Biochemist: The target is a restriction endonuclease from Cellvibrionales, perhaps only one domain of it. The site sets an awkward problem: a greasy patch wrapped in charges of both signs. A binder has to cover the oily part without leaving charges unpaired or facing their own kind. Here is the target sequence: MGFSREKNLIIYIQDSYKSSPEWRKVKVIINKFAEFLSDSKVEKQIAELHVPGASSQKIEGVITPFAEMLGFSSQANDLFRKYKVTKLRPDYYLKLSKTGIIIEVERGQTSQNNAALKDLWKVHICEEAHYLFLFVPMELKQNKTNPNKIGGKPFNETVNRLSTFFEKENYTNVRGLAIFGY
The binder is a 69-residue minibinder, and its starting sequence is: QSERERRREALEEEYDREQAELTARYYLEKERLKASGRASREARSALERKYDREFERSKARFRRLRRRQ

Predicted structure:
């Protein structure tokens, strides 16, 4: 069951972890990212970078220094070493006592390429992390000619796709999911 | 593709990188100020004004260089 503190944040947490000390730590970090994204200068900068054709690397350039200040690593290449499948490296990882948080930053092709489902699957199979923070755009613009025309709503589409995994306890090994809209 | 187009694209990428760096530096200083326990209203306002100036300087420089292209 999801809940929201803001129009651009949806949080899912499995019932068995809602009262855990582990979840209390994760909530603090969620709140810090929510405050970061709501800062007026951060919002303005992200809006200026989020244009048609822009890469996720530009958005990551804003997020990386803040994530690293909180202790996340952008170079966690070993989380999936027992799997021979490539492209499983997360964008960011933070180790907690007995678990961790994976962060994935996605662009507007999230719903077209099923990237959010892949991101959830990566955390589902991960032995060292059971929390996913997923950053997706609130809206996409169609093209540079009509920059204010909305071409899609990846945040809403992502919520719709991932919510079903939290309708019942233990449909997934992912203990908690925070979806941040930018 | 013309050399002018390449120079314009490089200029825009430099500007975007500079803006992202300023944003990150702003927020880190804001968080450090909060953690210090000495975040008076005047100190917070001074920080906001400092970065307002930095963002405007970066933007003004970009506009000047773009016009030369």
């Amino acid at each position: 069951m999801g809940f929201s503190r803001e129009k651009n944040l949806i949080i899912y947490i499995q019932d068995s972890y809602k009262s855990s000390p582990e979840w209390r730590k994760v909530k603090v970090i969620i709140n810090k990212f929510a405050e970061f994204l709501s800062d007026s200068k951060v919002e303005k900068q992200i809006a200026e970078l989020h244009v048609p054709g822009a890469s996720s690397q530009k958005i990551e350039g804003v997020i990386t220094p803040f994530a690293e200040m909180l202790g996340f690593s952008s170079q966690a290449n070993d989380l999936f070493r027992k799997y021979k499948v490539t492209k499983l490296r997360p964008d960011y990882y933070l180790k907690l006592s007995k678990t961790g948080i994976i962060i994935e930053v996605e662009r507007g092709q999230t719903s077209q390429n099923n990237a959010a489902l892949k991101d959830l699957w990566k955390v589902h199979i991960c032995e060292e992390a059971h929390y996913l923070f997923l950053f997706v755009p609130m809206e996409l613009k169609q093209n540079k000619t009509n920059p204010n025309k909305i071409g899609g709503k990846p945040f809403n589409e992502t919520v719709n796709r991932l919510s079903t995994f939290f309708e019942k306890e233990n449909y997934t090994n992912v203990r908690g999911l925070a979806i941040f809209g930018y | 593709q013309s050399e002018r187009e390449r120079r314009r694209e490089a200029l825009e990428e430099e500007y975007d990188r500079e803006q992202a760096e300023l944003t990150a530096r702003y927020y880190l200083e804001k968080e450090r100020l909060k953690a210090s326990g000495r975040a008076s209203r005047e100190a917070r306002s001074a920080l906001e004004r400092k970065y307002d100036r930095e963002f405007e300087r970066s933007k003004a420089r970009f506009r000047r260089l773009r016009r030369r292209q």
What does the starting interface look like?

Structural biologist: One caution first: the structures and the outcomes alike are computed, and no effect we discuss has been checked at the bench. In the model, helix 1 of the binder does most of the work. Its Thr23, Ala24, Tyr27 and Leu28 lie over the greasy patch, which includes target Val42, Pro65, Phe66 and Met69. Around the rim, binder Lys30 pairs with target Asp39, and binder Lys34 with target Glu35. From helix 2, binder Glu48 and Asp52 both pair with target Lys41. Keep the chains apart, because the target has a Glu48 too.

Biochemist: Round 1 is Leu28Met, on helix 1. One nonpolar side chain replaces another, this one unbranched and more flexible. How does it fare?

Structural biologist: It underperforms the starting design in silico. Leu28 rests on target Pro65 and Met69. The model doesn't place the variant reliably, so there are no trustworthy new contacts to compare, and the reason stays open. Leu28 is kept.

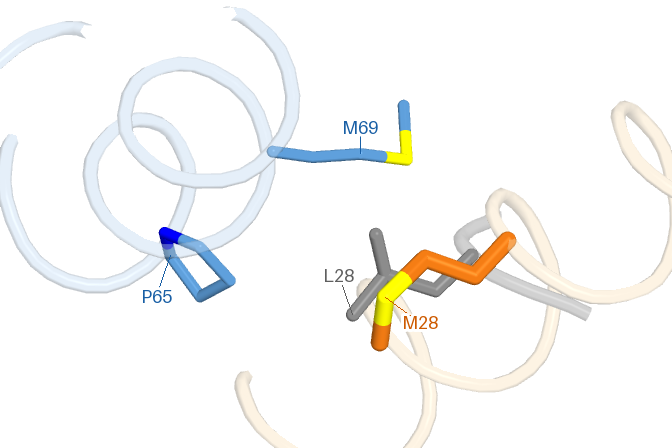
Close-up of Leu28Met, with the old side chain in gray, the new one in orange, and target Pro65 and Met69 in blue. Here and below, any dashes link polar atoms that lie close in one sampled model; the text counts only contacts that most of the models share.

Biochemist: Round 2 is Tyr15Phe, also on helix 1. The ring stays and the hydroxyl goes. Does that matter?

Structural biologist: Predicted binding is far weaker. That is surprising, since Tyr15 only just reaches target Glu48 in the starting model. Phe15 can't offer the polar group that Tyr15 had, but so slight a contact doesn't account for so large a drop, and again the variant has no dependable pose. Tyr15 stays.

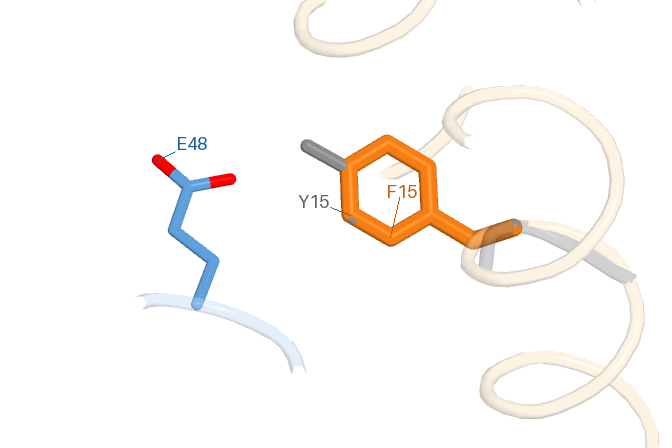
Close-up of Tyr15Phe, the variant laid onto the earlier design's pose, with target Glu48.

Biochemist: Round 3 changes three helix 1 positions at once: Gln19Arg + Leu28Tyr + Glu31Leu. What happens?

Structural biologist: The triple mutant strongly outperforms the starting design in silico and becomes the running best, so all three mutations are carried forward. Gln19 made only weak contact with target Gln45 and Glu48, whereas Arg19 forms a salt bridge with target Glu48 and lies against target Leu49. Tyr28 keeps the contact with target Met69 but gives up Pro65. Leu31 touches Met69, as Glu31 did. The salt bridge from binder Lys34 to target Glu35 is missing from this model. A likely contribution is opposite charge at position 19 and a nonpolar side chain at 31, but the three arrived together, so none can claim the gain alone.

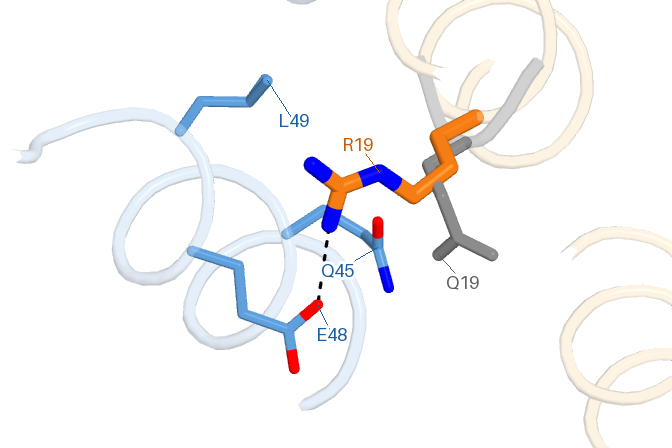
Close-up of Gln19Arg, with target Gln45, Glu48 and Leu49.

Biochemist: Round 4 is Tyr27Met, made on that running best. Tyr27 sits mid-helix and its side chain hydrogen-bonds to the backbone of target Phe36. What does methionine do there?

Structural biologist: It is predicted to improve binding, and it becomes the new running best. Met27 loses that hydrogen bond but still packs against target Phe36, Asp39 and Phe66. Nearby, Arg19 now also touches target Gln45, Thr23 hydrogen-bonds to Gln45, and Ala24 reaches Phe66. There is a cost: binder Asp16 lets go of target Leu49 and its salt bridge with target Lys58. My inference is that a flexible, nonpolar side chain suits this greasy spot well enough to outweigh the lost hydrogen bond.

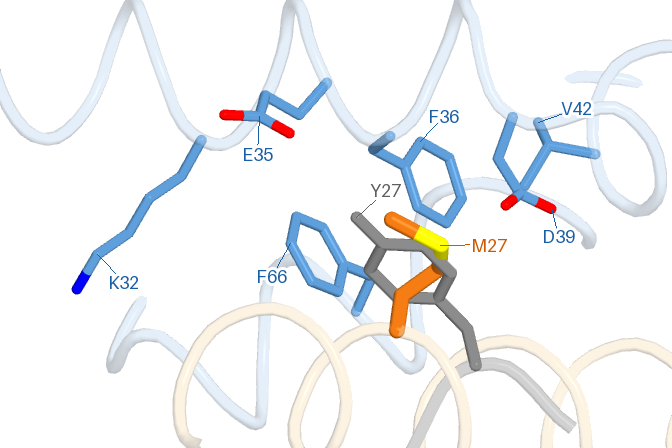
Close-up of Tyr27Met, with target Lys32, Glu35, Phe36, Asp39, Val42 and Phe66.

Biochemist: So Met27 joins Arg19, Tyr28 and Leu31. Round 5 is Glu13Gln + Glu21Arg + Leu31Ala, all on helix 1. Does the design tolerate them?

Structural biologist: No, predicted binding is far weaker. In the running best, Leu31 packs against target Lys32, Glu35 and Phe66; Ala31 holds none of them. Arg21 does settle on target Pro65, which Glu21 merely grazed, and position 13 has no steady contact either way. Binder Lys34 also loses its packing on target Glu35, and binder Glu48 its salt bridge with target Lys41. Alanine is probably too small to fill the space at 31, though this round can't separate it from its two companions.

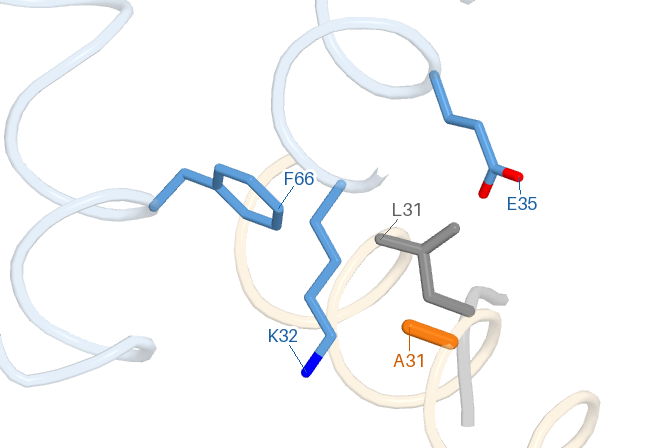
Close-up of Leu31Ala, with target Lys32, Glu35 and Phe66.

Biochemist: Round 6 is Glu21Val + Tyr26Val + Lys34Arg. Position 26 is where a tyrosine hydrogen-bonds to target Asp39 and lies against target Lys41. What is the effect?

Structural biologist: The set underperforms the running best in silico. Val26 makes no steady contact, so both of those interactions vanish. Arg34 keeps the salt bridge with target Glu35 but not the packing, while Val21 gains contact with target Pro65. Elsewhere, Ala24 picks up target Met69 and Met27 picks up Glu35, but Arg19 loses Gln45. Valine has no polar group to offer Asp39, which makes position 26 a plausible culprit, though not a proven one.

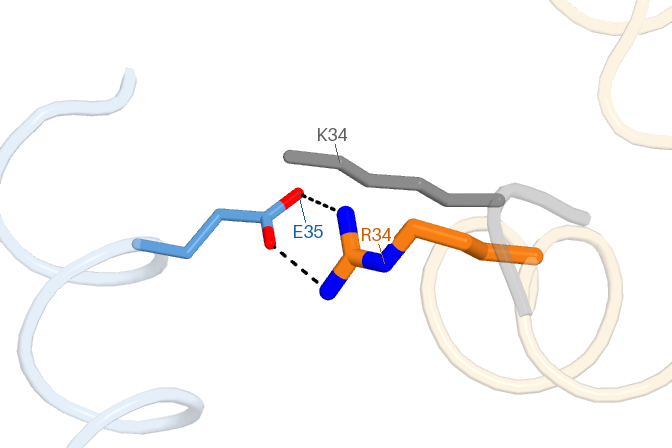
Close-up of Lys34Arg, with target Glu35.

Biochemist: Round 7 is Arg19His + Met27Lys + Phe55Asp. The first two are on helix 1; Phe55 is on helix 2, against target Lys41. How does this one do?

Structural biologist: Predicted binding is far weaker, and the model finds no reliable pose. At stake are the salt bridge from Arg19 to target Glu48, the packing of Met27 on target Phe36, Asp39 and Phe66, and the contact from Phe55. A charged lysine is likely a poor match for the greasy surroundings of position 27, but how the loss divides among the three mutations is unknown.

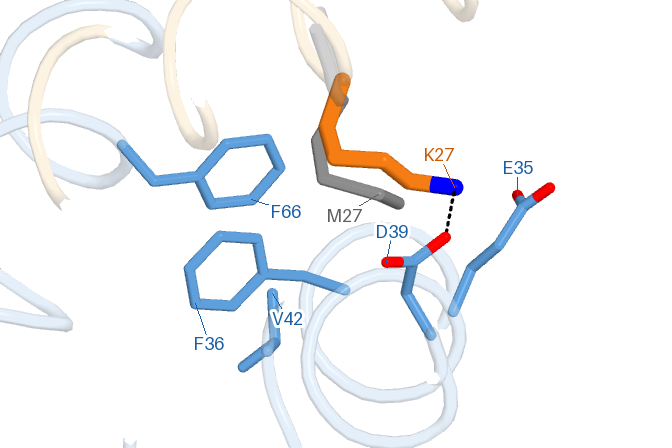
Close-up of Met27Lys, with target Glu35, Phe36, Asp39, Val42 and Phe66.

Biochemist: Round 8 is Ala24Val + Lys30Ala + Glu48Phe. Ala24 touches target Pro65 and Phe66, Lys30 pairs with target Asp39, and binder Glu48 pairs with target Lys41. What follows?

Structural biologist: This is predicted to impair binding severely. The new side chains can't be placed with confidence, so only the old contacts are informative. Neither alanine at 30 nor phenylalanine at 48 carries a charge, so neither can replace the salt bridge it removes. That may well contribute, but the valine came along too, and the round can't apportion blame.

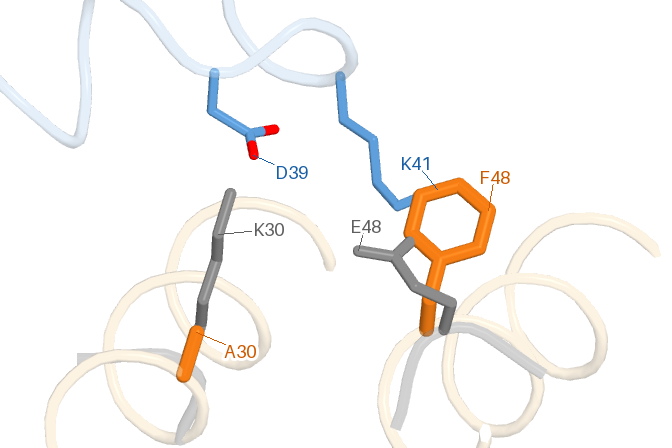
Close-up of Glu48Phe and Lys30Ala, the variant laid onto the earlier design's pose, with target Asp39 and Lys41.

Biochemist: Round 9 takes one of those positions alone: Glu48Ser, on helix 2. Is the charge needed?

Structural biologist: Apparently not: predicted binding is about level with the running best, which keeps Glu48. Ser48 swaps the salt bridge with target Lys41 for a hydrogen bond to the same residue, and Met27 gains contact with target Val42. A small polar side chain seems sufficient here, perhaps because binder Asp52 still pairs with Lys41.

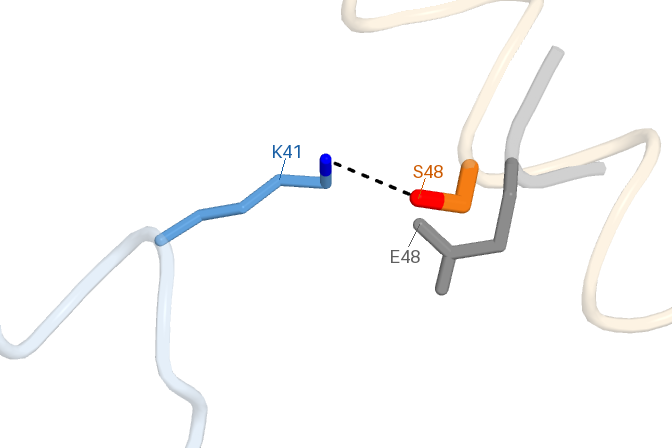
Close-up of Glu48Ser in the binder, with target Lys41.

Biochemist: Round 10 returns to position 31 with Leu31Arg. Target Lys32 and Glu35 are both close by, so which one wins?

Structural biologist: Neither rescues it; predicted binding is far weaker. Arg31 does form a salt bridge with target Glu35, but it also sits near the like charge of Lys32 and loses Phe66. Small gains by Ala20 on target Val62 and Met27 on Glu35 don't make up for this, and Lys34 loses its packing on Glu35. The likely lesson is that the greasy contact with Phe66 is worth more than a new charge pair.

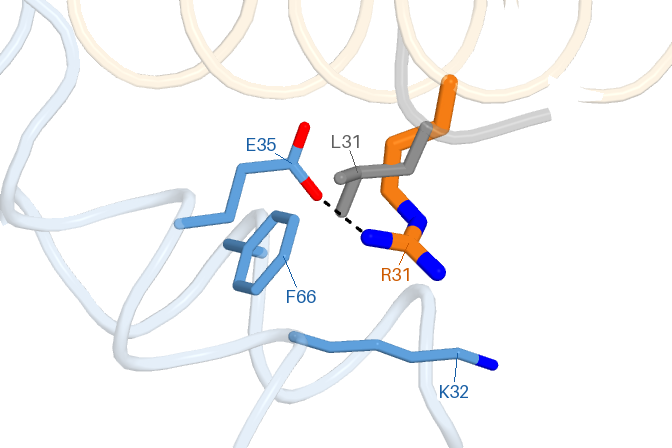
Close-up of Leu31Arg, with target Lys32, Glu35 and Phe66.

Biochemist: Round 11 is Glu21Gln, which removes a charge at the edge of helix 1's contact face. Any change?

Structural biologist: Essentially none: it matches the running best in silico, and Glu21 stays. Gln21 packs on target Pro65, where Glu21 barely made contact. That extra touch seems to count for little.

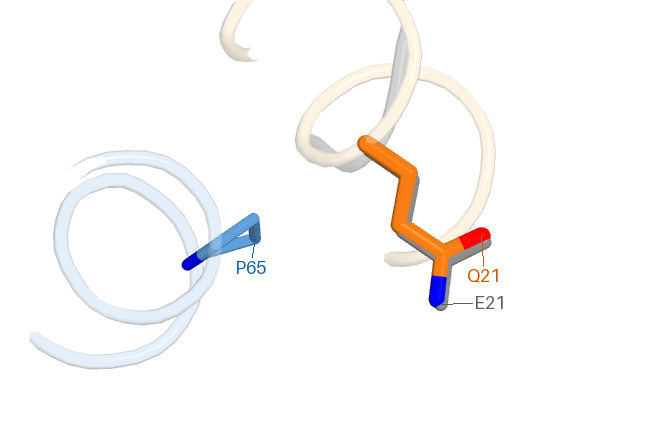
Close-up of Glu21Gln, with target Pro65.

Biochemist: Round 12 is Lys59Arg on helix 2, positive for positive. What does it do?

Structural biologist: Predicted binding holds steady, with no advantage to carry forward. Neither side chain keeps a steady contact with the target, and the charge is unchanged, so a flat result is unsurprising.

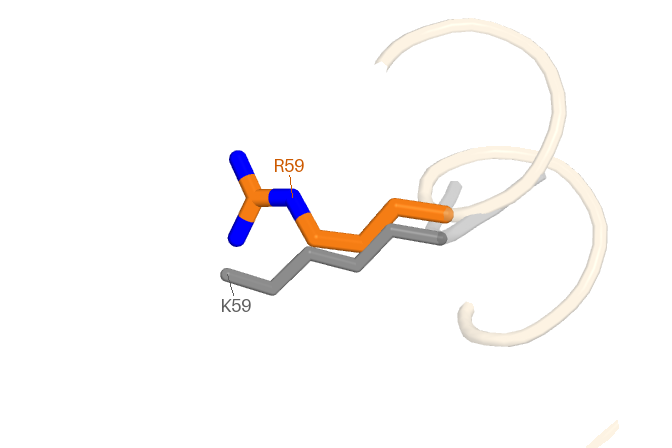
Close-up of Lys59Arg, with no target residue close enough to be drawn.

Biochemist: Round 13 is the reverse kind of swap, Arg61Lys, also on helix 2. And here?

Structural biologist: The variant performs on a par with the running best, so Arg61 remains. This position, too, has no steady target contact before or after.

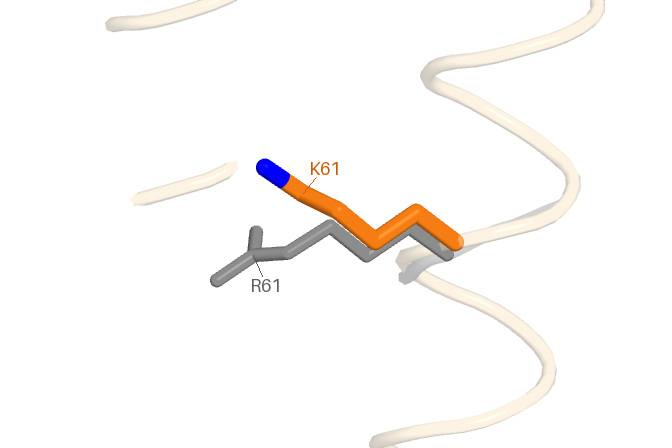
Close-up of Arg61Lys, with no target residue close enough to be drawn.

Biochemist: Round 14 is Leu31Phe. It stays nonpolar but becomes larger and aromatic. Does position 31 accept it?

Structural biologist: It is predicted to impair binding, though less drastically than arginine. Phe31 still touches target Lys32, Glu35 and Phe66, so the contact list alone doesn't explain the loss. Met27 and Lys30 both gain contact with Glu35, while Lys34 loses its packing there. The bulkier ring may simply fit less well than leucine.

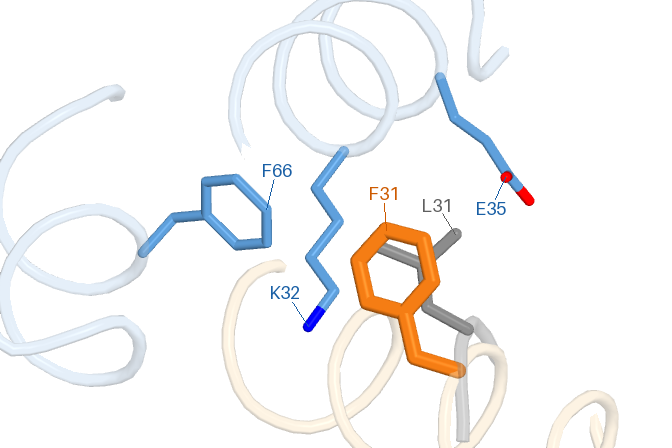
Close-up of Leu31Phe, with target Lys32, Glu35 and Phe66.

Biochemist: Round 15 is Ala24Val, now on its own. Does the added bulk help on the greasy patch?

Structural biologist: No, it underperforms the running best in silico. Val24 keeps target Pro65 and gains Met69, but loses Phe66. Its neighbors suffer as well: Arg25 loses Met69 and Leu31 loses Lys32. The larger side chain probably crowds a close approach that alanine allows.

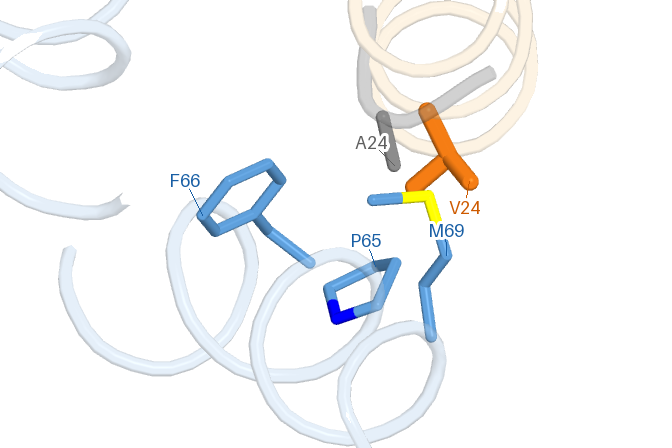
Close-up of Ala24Val, with target Pro65, Phe66 and Met69.

Biochemist: Which design stands as the overall best?

Structural biologist: The one from round 4, which carries Gln19Arg, Leu28Tyr, Glu31Leu and Tyr27Met. It is predicted to bind far more strongly than the starting design, through a confidently modelled interface. Its sequence is: QSERERRREALEEEYDRERAELTARYMYEKLRLKASGRASREARSALERKYDREFERSKARFRRLRRRQ

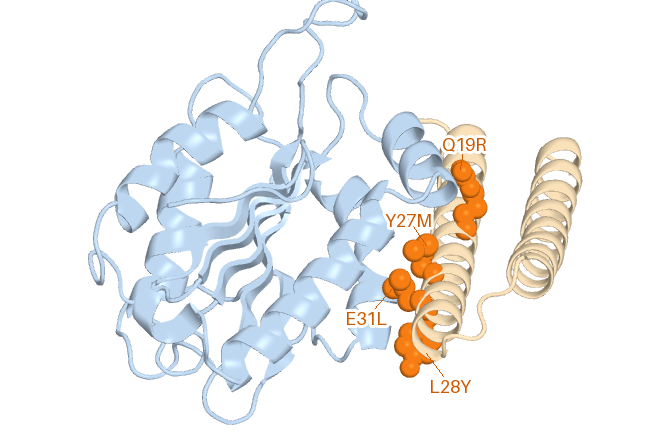
The whole final complex, target in pale blue and binder in pale orange, with the side chains that differ from the start as orange spheres.

Biochemist: What, then, does this target want from a binder?

Structural biologist: The predictions favor a helix with a snug nonpolar center and matched charges around it. Position 31 gives the clearest lesson: leucine is preferred, with arginine and phenylalanine each worse alone and alanine worse in a group. At 27, methionine beats tyrosine against target Phe36 and Phe66, and lysine appears only in a failed group. At 24, small alanine is favored over valine.

The rim calls for complementary charge and polarity. Arg19 facing target Glu48 and Tyr28 on Met69 belong to the best design, but their separate value is untested. Tyr26 and Lys30, both facing target Asp39, look worth keeping, though they were changed only in groups. Near target Lys41, binder position 48 accepts glutamate or serine. Tyr15 also seems worth keeping, for reasons the contacts don't reveal.

What to avoid is a charge in place of Leu31, even one that finds a partner, and extra bulk at 24 or 31. Conservative swaps at 59 and 61, away from the contacts, change little, as does glutamine at 21.